Scientist: The target is a RelE/ParE family toxin from a type II toxin-antitoxin system of a Xanthomonadales bacterium, possibly just one domain of it. Its sequence is MKVEITESAQADLEHGADYYLGAGGLALANRFVDDFERCLGLVASHPEIGSRWVARSRRLPLRQFPYSVVYRIDPEFVLILAIAHHRRDPTDIEKGLPT

The starting binder is a nanobody, numbered sequentially rather than by an antibody scheme: QVQLVESGGGSAQPGGSLRLSCAVSGSSFRYLFLGWFRQAPGKQRELVARILSNPEVENYADSVKGRFTISRDNGWNTVYLQSNSLKPEDSAVYYCNVDVLGAENPQLERYWGQGTQVTVSS

The two are predicted to dock like this:
């Protein structure tokens, strides 16, 4: 299934990658991005793999980082809505999601 | 240090096509996003299309969906924008953009090309 990404989720990825670049250099940042790309491959092949979550979304956790890919299944594509740190308040994430 | 050189701009008739190219050069980077933005006179620079390093994940502005296609050549670090069904409102300076990790700074870095003009006659 085709995967698309919102500007908000792009910013989330940039912020997360930047954080790990500062914390552990390129090797750590690459692991974070690789783990996210693994999740993208999974939701593209198995759109219903993530647990149901707020606002008609689904959530798939990264394997090695405390983030989840928040996404929605549309008829023709999967839309990546956020890459949310597990400590973010769900109500703050929900407020940022498109209706 | 990352360098970006755009080419392929020019004039087109409505309904025509142009293929924009951006040659990306530099050392030892992880590309996070590669893309194209545009700016018409008196307007803010706006996203046209971006691609994440995973080849199936693309983002397009609503105004270009179905008409424009972003792609890349991983072997030569070139990003393309195939612009079909051009309209007068597509007239703008088009800028190539990359966001990279692993430059000498411990921060994500954003680079821009100098721009290439696209003009679609009204």
């Amino acid at each position: 299934m085709k995967v698309e990404i919102t500007e908000s989720a792009q910013a989330d990825l940039e912020h997360g990658a930047d954080y790990y670049l500062g914390a552990g250099g390129l090797a750590l940042a690459n692991r974070f991005v690789d783990d996210f790309e693994r999740c993208l491959g999974l939701v593209a092949s198995h759109p219903e793999i993530g647990s149901r979550w707020v606002a008609r979304s689904r959530r798939l956790p990264l394997r090695q980082f405390p983030y989840s890919v928040v996404y929605r299944i549309d008829p023709e594509f999967v839309l990546i809505l956020a890459i949310a740190h597990h400590r973010r308040d769900p109500t703050d994430i929900e407020k940022g999601l498109p209706t | 240090q990352v360098q970006l050189v755009e080419s392929g701009g020019g004039s087109a008739q409505p309904g025509g096509s142009l293929r924009l190219s951006c040659a990306v050069s530099g050392s030892s980077f992880r590309y996070l996003f590669l893309g194209w933005f545009r700016q018409a006179p008196g307007k803010q620079r706006e996203l046209v299309a971006r691609i994440l390093s995973n080849p199936e994940v693309e983002n397009y502005a609503d105004s270009v969906k179905g008409r424009f296609t972003i792609s890349r050549d991983n072997g030569w670090n070139t990003v393309y924008l195939q612009s079909n069904s051009l309209k007068p409102e597509d007239s703008a300076v088009y800028y190539c953009n990359v966001d990279v990790l692993g430059a000498e700074n411990p921060q994500l870095e954003r680079y821009w090309g100098q721009g290439t003009q696209v003009t679609v006659s009204s």

Where is the site?

Colleague: It spans the target's first strand, around Val3 and Ile5, and the helices that follow. These present acidic residues, including Glu14, Asp18, Asp34 and Glu37, alongside hydrophobic ones such as Leu13, Val33, Phe36 and Leu40. Every structure and binding outcome here is computed, and none is measured.

Scientist: The starting binder is our working design. The first trial changes its Leu32 to Pro. This CDR1 leucine rests against the target's Leu13, Glu14 and Val33. Is the binder predicted to bind better or worse?

Colleague: Far worse. No reliable pose emerges. Proline shortens the hydrophobic side chain and constrains the backbone, either of which could spoil the fit.

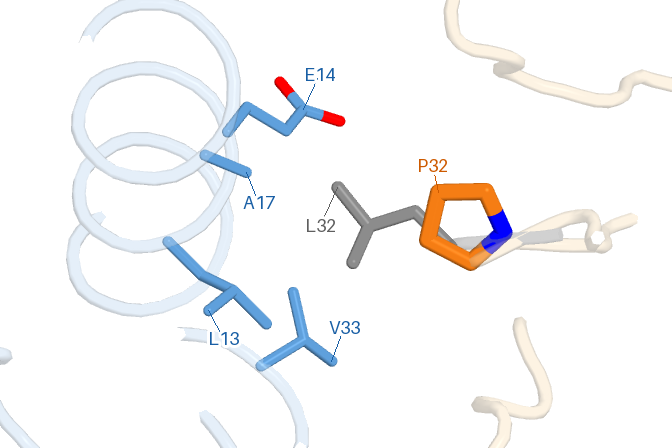
Leu32 to Pro, overlaid on the earlier pose near target Leu13, Glu14, Ala17 and Val33, with the old side chain gray, the new one orange and target residues blue. Here and below, any dashes link polar atoms that lie close in one sampled model; a bond that most other predictions lack is treated as absent in the text.

Scientist: Glu56 in CDR2 only grazes the target's Val3. Is predicted binding lost with Glu56 to Asn?

Colleague: No, it's roughly preserved. Asn56 makes no lasting contact. Elsewhere, binder Ala103 meets target Leu26, while binder Asn59 loses its hydrogen bond to the backbone of target Ile5. Position 56 seems peripheral, and the working design stays unchanged.

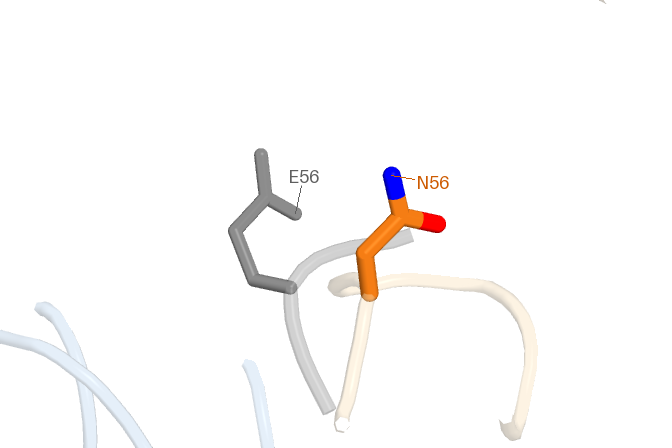
Glu56 to Asn, with no target residue close enough to draw.

Scientist: Back to the binder's Leu32, lying against target Leu13, Glu14 and Val33. Would Leu32 to Tyr be a gain or a loss for binding?

Colleague: A large predicted loss, with no dependable placement on the target. A bulky ring with a polar tip probably fits poorly where leucine sits.

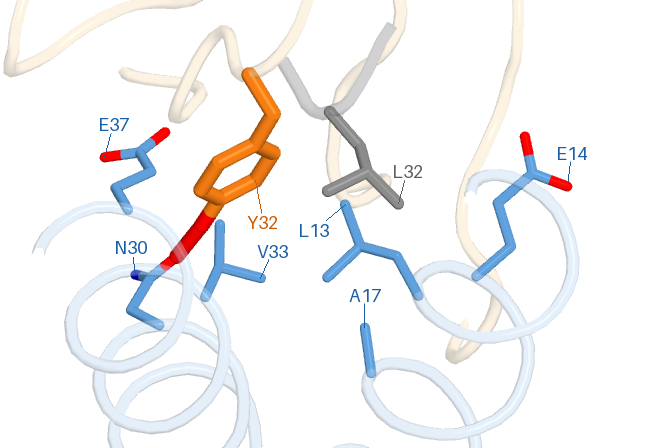
Leu32 to Tyr near target Leu13, Glu14, Ala17, Asn30, Val33 and Glu37.

Scientist: Arg30 in CDR1 forms salt bridges with the target's Asp34 and Glu37, hydrogen-bonds to its Asn30, and leans on Asn30 and Val33. Does Arg30 to Tyr weaken binding?

Colleague: Yes, severely in the prediction, and the pose becomes uncertain. Tyrosine can pack and donate a hydrogen bond, but it likely cannot replace arginine's charged grip on the acidic pair.

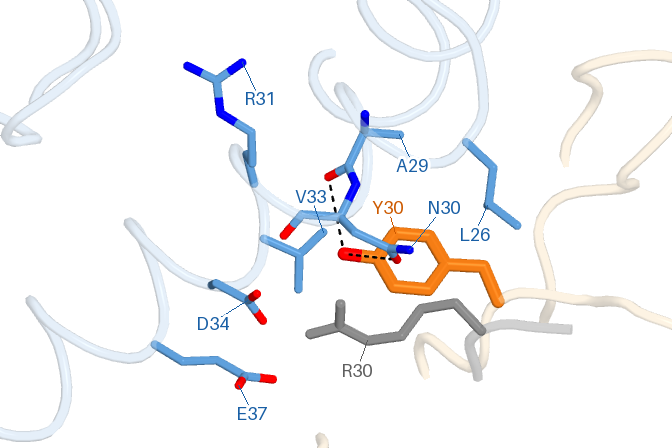
Arg30 to Tyr among target Leu26, Asn30, Val33, Asp34 and Glu37.

Scientist: Arg30 to Lys keeps a positive charge facing target Asp34 and Glu37. Is binding expected to be better or worse?

Colleague: Much worse, apparently, with no convincing complex. Charge alone seems insufficient. Arginine's longer side chain ends in a flat guanidinium group that can engage several partners at once, which lysine's amine may not manage.

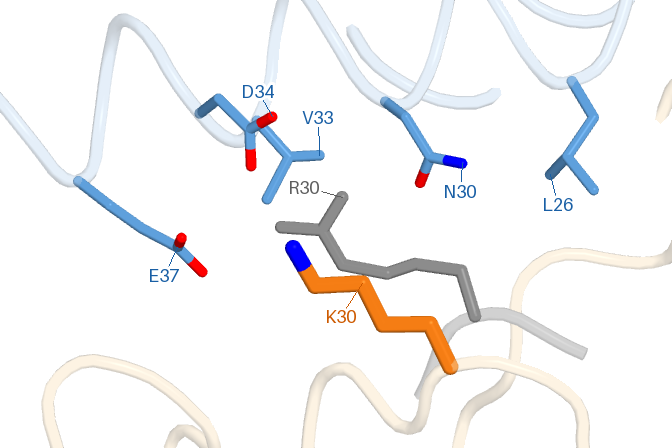
Arg30 to Lys near target Leu26, Asn30, Val33, Asp34 and Glu37.

Scientist: Leu52 in CDR2 sits against the target's Phe36. Is binding lost with Leu52 to Glu?

Colleague: Yes, predicted binding declines sharply, and the binder finds no settled position. Placing a carboxylate against a hydrophobic patch is probably costly, especially with target Glu37 nearby.

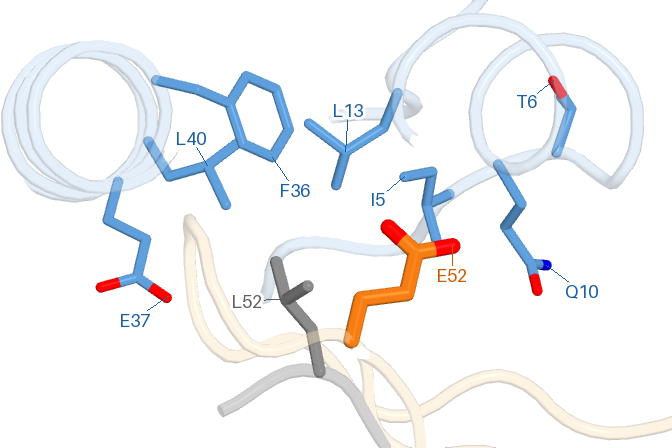
Leu52 to Glu, overlaid on the earlier pose near target Ile5, Leu13, Phe36, Glu37 and Leu40.

Scientist: Asp99 in CDR3 lies close to the target's Glu14, negative beside negative. Would Asp99 to Tyr be a gain or a loss?

Colleague: A heavy loss is predicted, without a trustworthy pose. The edit removes the like charge, but the large ring may crowd the space around Glu14 and outweigh any relief.

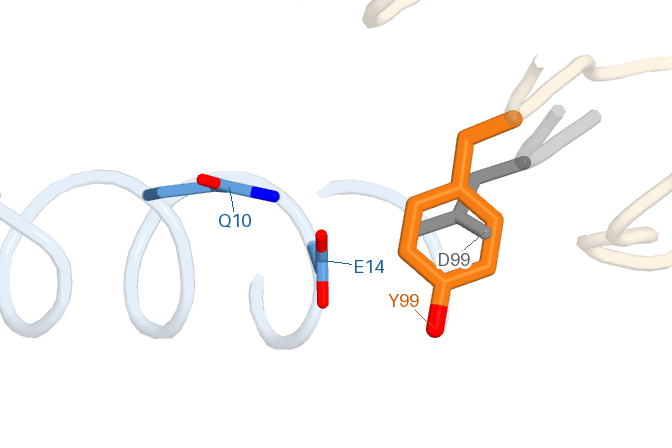
Asp99 to Tyr near target Gln10 and Glu14.

Scientist: Phe33 in CDR1 lies across the target's Gln10, Leu13 and Glu14. Does Phe33 to Ala weaken predicted binding?

Colleague: Yes, it does. Ala33 only brushes Gln10, and binder Arg50 now packs against Gln10 instead of hydrogen-bonding to it. A methyl group presumably leaves bare much of the helix surface that the ring covers.

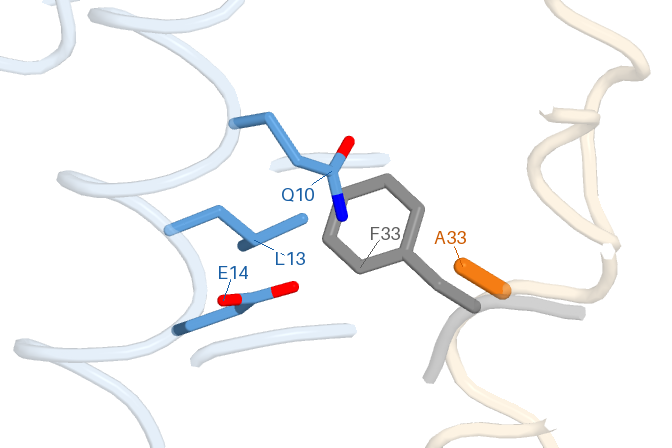
Phe33 to Ala beside target Gln10, Leu13 and Glu14.

Scientist: Would the binder do better or worse with Leu52 to Pro, at the contact with target Phe36?

Colleague: Far worse, the prediction says, and its placement is unreliable. Proline is nonpolar, but it lacks leucine's reach and may distort CDR2. Taken with the glutamate result, this suggests a need for an extended hydrophobic side chain.

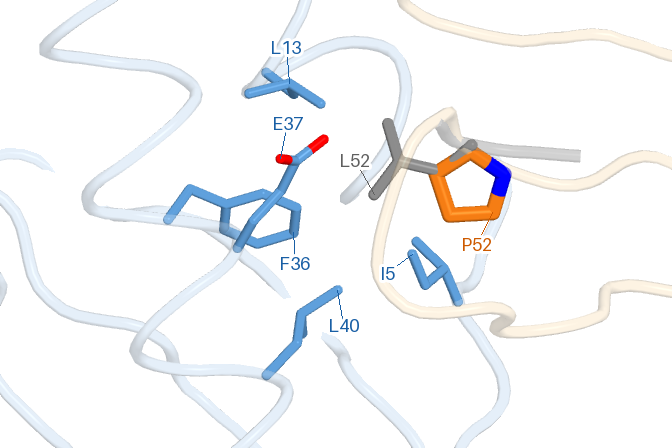
Leu52 to Pro near target Ile5, Leu13, Phe36, Glu37 and Leu40.

Scientist: Arg110 in CDR3 makes a salt bridge with the target's Glu14. Is binding lost with Arg110 to Gly?

Colleague: Yes, it's expected to fall steeply, and no clear binding arrangement remains. Glycine removes a positive partner for Glu14 and may also loosen the loop.

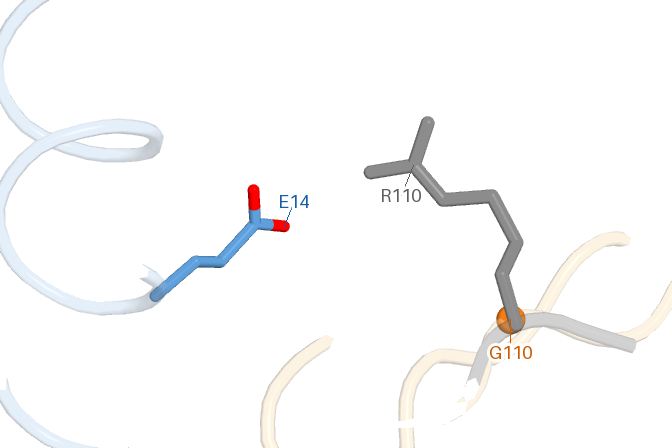
Arg110 to Gly near target Glu14.

Scientist: Gly102 in CDR3 is in faint contact with the target's Leu21 and Leu26. Would Gly102 to Ile be a gain or a loss?

Colleague: A predicted loss. Ile102 merely skims Leu21, so the added bulk yields no real packing. The contacts explain little here, though the loop may need glycine's flexibility.

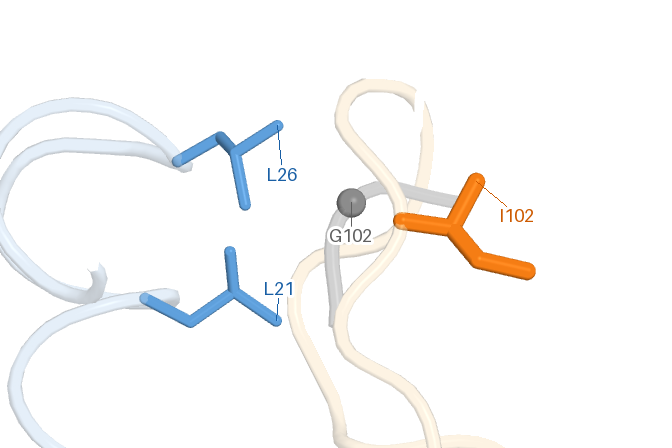
Gly102 to Ile near target Leu21 and Leu26.

Scientist: Does Arg30 to Leu weaken binding, where the arginine touches target Asn30, Val33, Asp34 and Glu37?

Colleague: Yes, drastically in the prediction, leaving no credible pose. Leucine might suit Val33, but it offers the polar residues nothing. Like tyrosine and lysine, it seems unable to supply arginine's combination of reach, charge and hydrogen bonding.

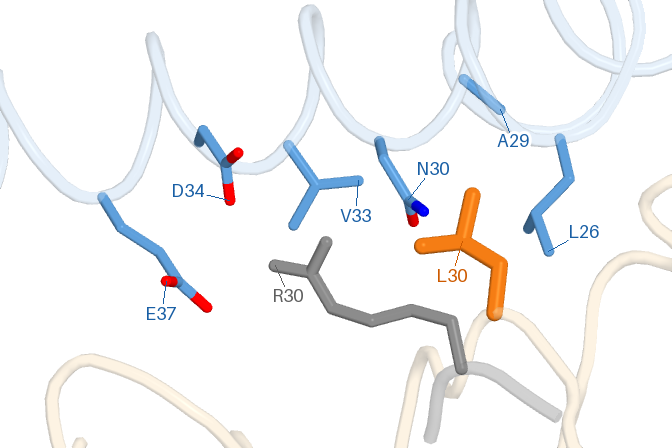
Arg30 to Leu, overlaid on the earlier pose near target Leu26, Asn30, Val33, Asp34 and Glu37.

Scientist: Leu32 to Ile puts an isomer against target Leu13, Glu14 and Val33. Is predicted binding better or worse?

Colleague: Much worse, and the complex is poorly defined. Isoleucine has the same size and similar hydrophobicity but branches nearer the backbone. Alongside proline and tyrosine, it suggests that this spot selects for leucine's particular shape.

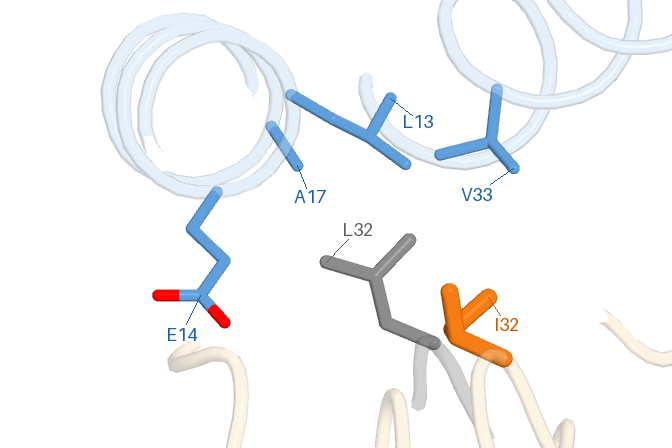
Leu32 to Ile near target Leu13, Glu14, Ala17 and Val33.

Scientist: Val57 in CDR2 nestles against the target's Val3, Ile5 and Leu40. Is binding lost with Val57 to Ala?

Colleague: No, it's predicted to improve. Ala57 still contacts Val3 and Ile5, and binder Glu58 gains backbone-to-backbone hydrogen bonds with both, although binder Leu32 slips off target Glu14. The smaller side chain probably lets the binder come close enough to pair with the target's strand. The working design now carries Ala57.

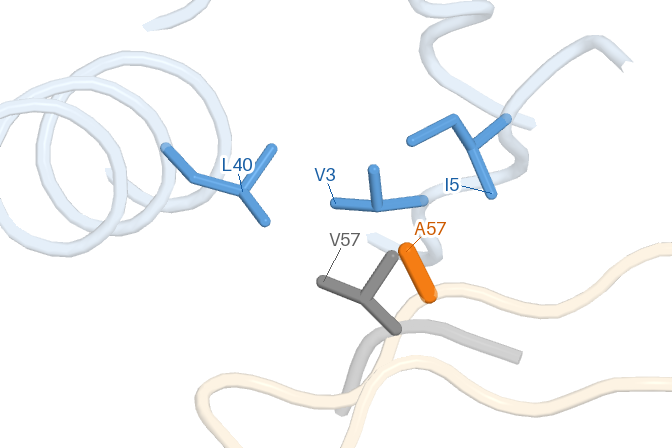
Val57 to Ala beside target Val3, Ile5 and Leu40.

Scientist: In that design, Pro55 in CDR2 presses on the target's Glu37 and Leu40. Would Pro55 to Ala be a gain or a loss?

Colleague: A predicted gain. Ala55 hardly reaches either residue, but binder Asn54 now rests on target Glu37, Asn59 on Ile5, and Leu32 once more on Glu14. Removing the proline ring may let the loop settle so that other residues fit better. Ala55 joins the working design.

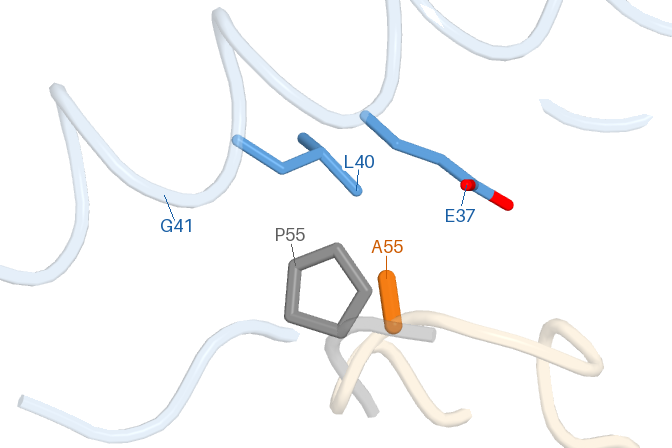
Pro55 to Ala near target Glu37, Leu40 and Gly41.

Scientist: Arg50 in CDR2 hydrogen-bonds to the target's Gln10 and forms a salt bridge with its Glu14. Does Arg50 to His weaken binding?

Colleague: Yes, according to the prediction. His50 keeps the hydrogen bond but not the salt bridge. Binder Leu52 picks up target Glu37, while binder Asn59 loses its packing against Ile5 and Gln10 and its bond to the Ile5 backbone. Histidine is likely too short and too weakly charged to replace arginine.

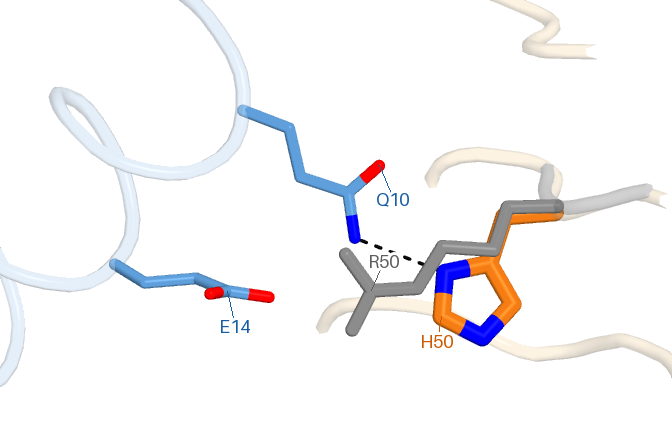
Arg50 to His beside target Gln10 and Glu14.

Scientist: Binder Asp99 still faces the like-charged Glu14 of the target. Would binding be better or worse after Asp99 to Ser?

Colleague: Better, as modelled. Ser99 hydrogen-bonds to Glu14. Binder Phe33 also gains packing against target Ile5, Arg50 against Gln10 and Ala57 against Leu40, while Asn59 stops packing on Ile5 and Gln10. Serine seems to turn repulsion into attraction without tyrosine's bulk. The working design takes Ser99.

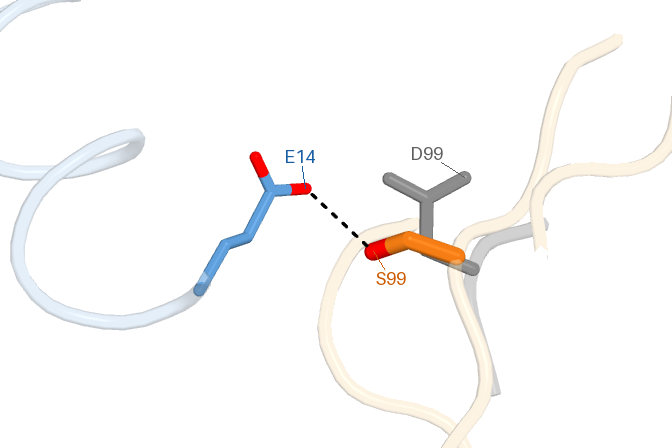
Asp99 to Ser beside target Glu14.

Scientist: Asn54 in CDR2 lies against the target's Glu37. Is binding lost with Asn54 to Tyr?

Colleague: Yes, predicted binding drops a long way. Tyr54 still touches Glu37, but binder Arg50 loses its salt bridge to target Glu14, Ala57 leaves Leu40, and framework Leu47 leaves Glu7. The larger ring may nudge the binder out of position.

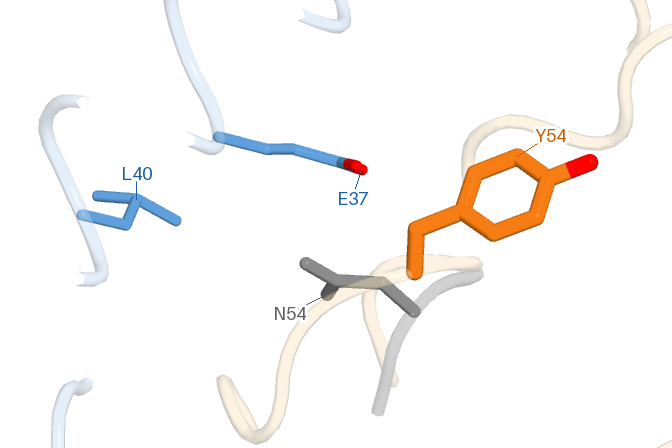
Asn54 to Tyr near target Glu37 and Leu40.

Scientist: Leu108 in CDR3 packs against the target's Glu14 and Asp18, and its backbone hydrogen-bonds to Asp18. Would Leu108 to Phe be a gain or a loss?

Colleague: A large predicted loss, although Phe108 keeps those contacts. Binder Arg50 gains packing with target Glu7, Leu52 with Phe36, and Lys65 a salt bridge with Glu4. However, Arg50 loses its salt bridge to Glu14, Leu32 parts from Leu13, and Leu47 from Glu7. The ring perhaps shifts the interface, trading central contacts for less useful ones.

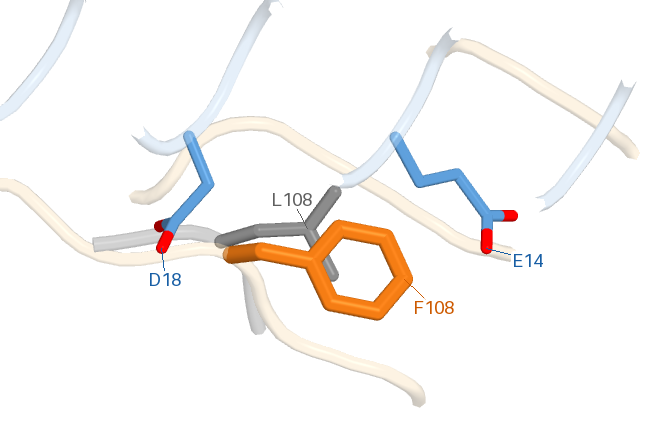
Leu108 to Phe beside target Glu14 and Asp18.

Scientist: Which design comes out best overall?

Colleague: The one carrying Pro55 to Ala, Val57 to Ala and Asp99 to Ser. It is predicted to bind far better than the starting design, with a confidently modelled interface. Its sequence is QVQLVESGGGSAQPGGSLRLSCAVSGSSFRYLFLGWFRQAPGKQRELVARILSNAEAENYADSVKGRFTISRDNGWNTVYLQSNSLKPEDSAVYYCNVSVLGAENPQLERYWGQGTQVTVSS

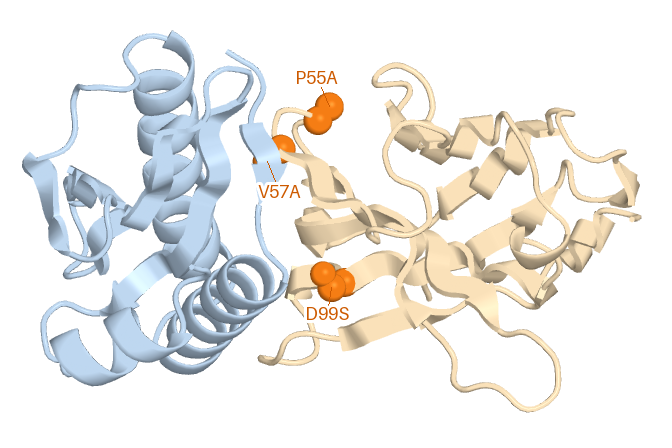
The whole final complex, with the target pale blue, the binder pale orange and side chains that differ from the start as orange spheres.

Scientist: So what does this target want from a binder?

Colleague: The predictions favor arginines facing its acidic helices: binder Arg30 for target Asp34 and Glu37, and Arg50 and Arg110 for Glu14. Beside Glu14, they prefer a small, neutral hydrogen-bond donor, Ser99.

They also favor closely fitted hydrophobic side chains, with binder Leu32 on target Leu13 and Val33, Phe33 across the helix around Leu13, and Leu108 against Glu14 and Asp18. Leu52 is worth keeping, though its contact with target Phe36 comes and goes. Alanines at binder positions 55 and 57 suit the region by the target's strand, where binder Glu58 and Asn59 hydrogen-bond to the backbone.

The predictions argue against negative charge at binder positions 52 and 99, proline at 32, 52 and 55, and added bulk at 54, 99, 102 and 108. Even conservative swaps, such as lysine at 30 or isoleucine at 32, look best avoided.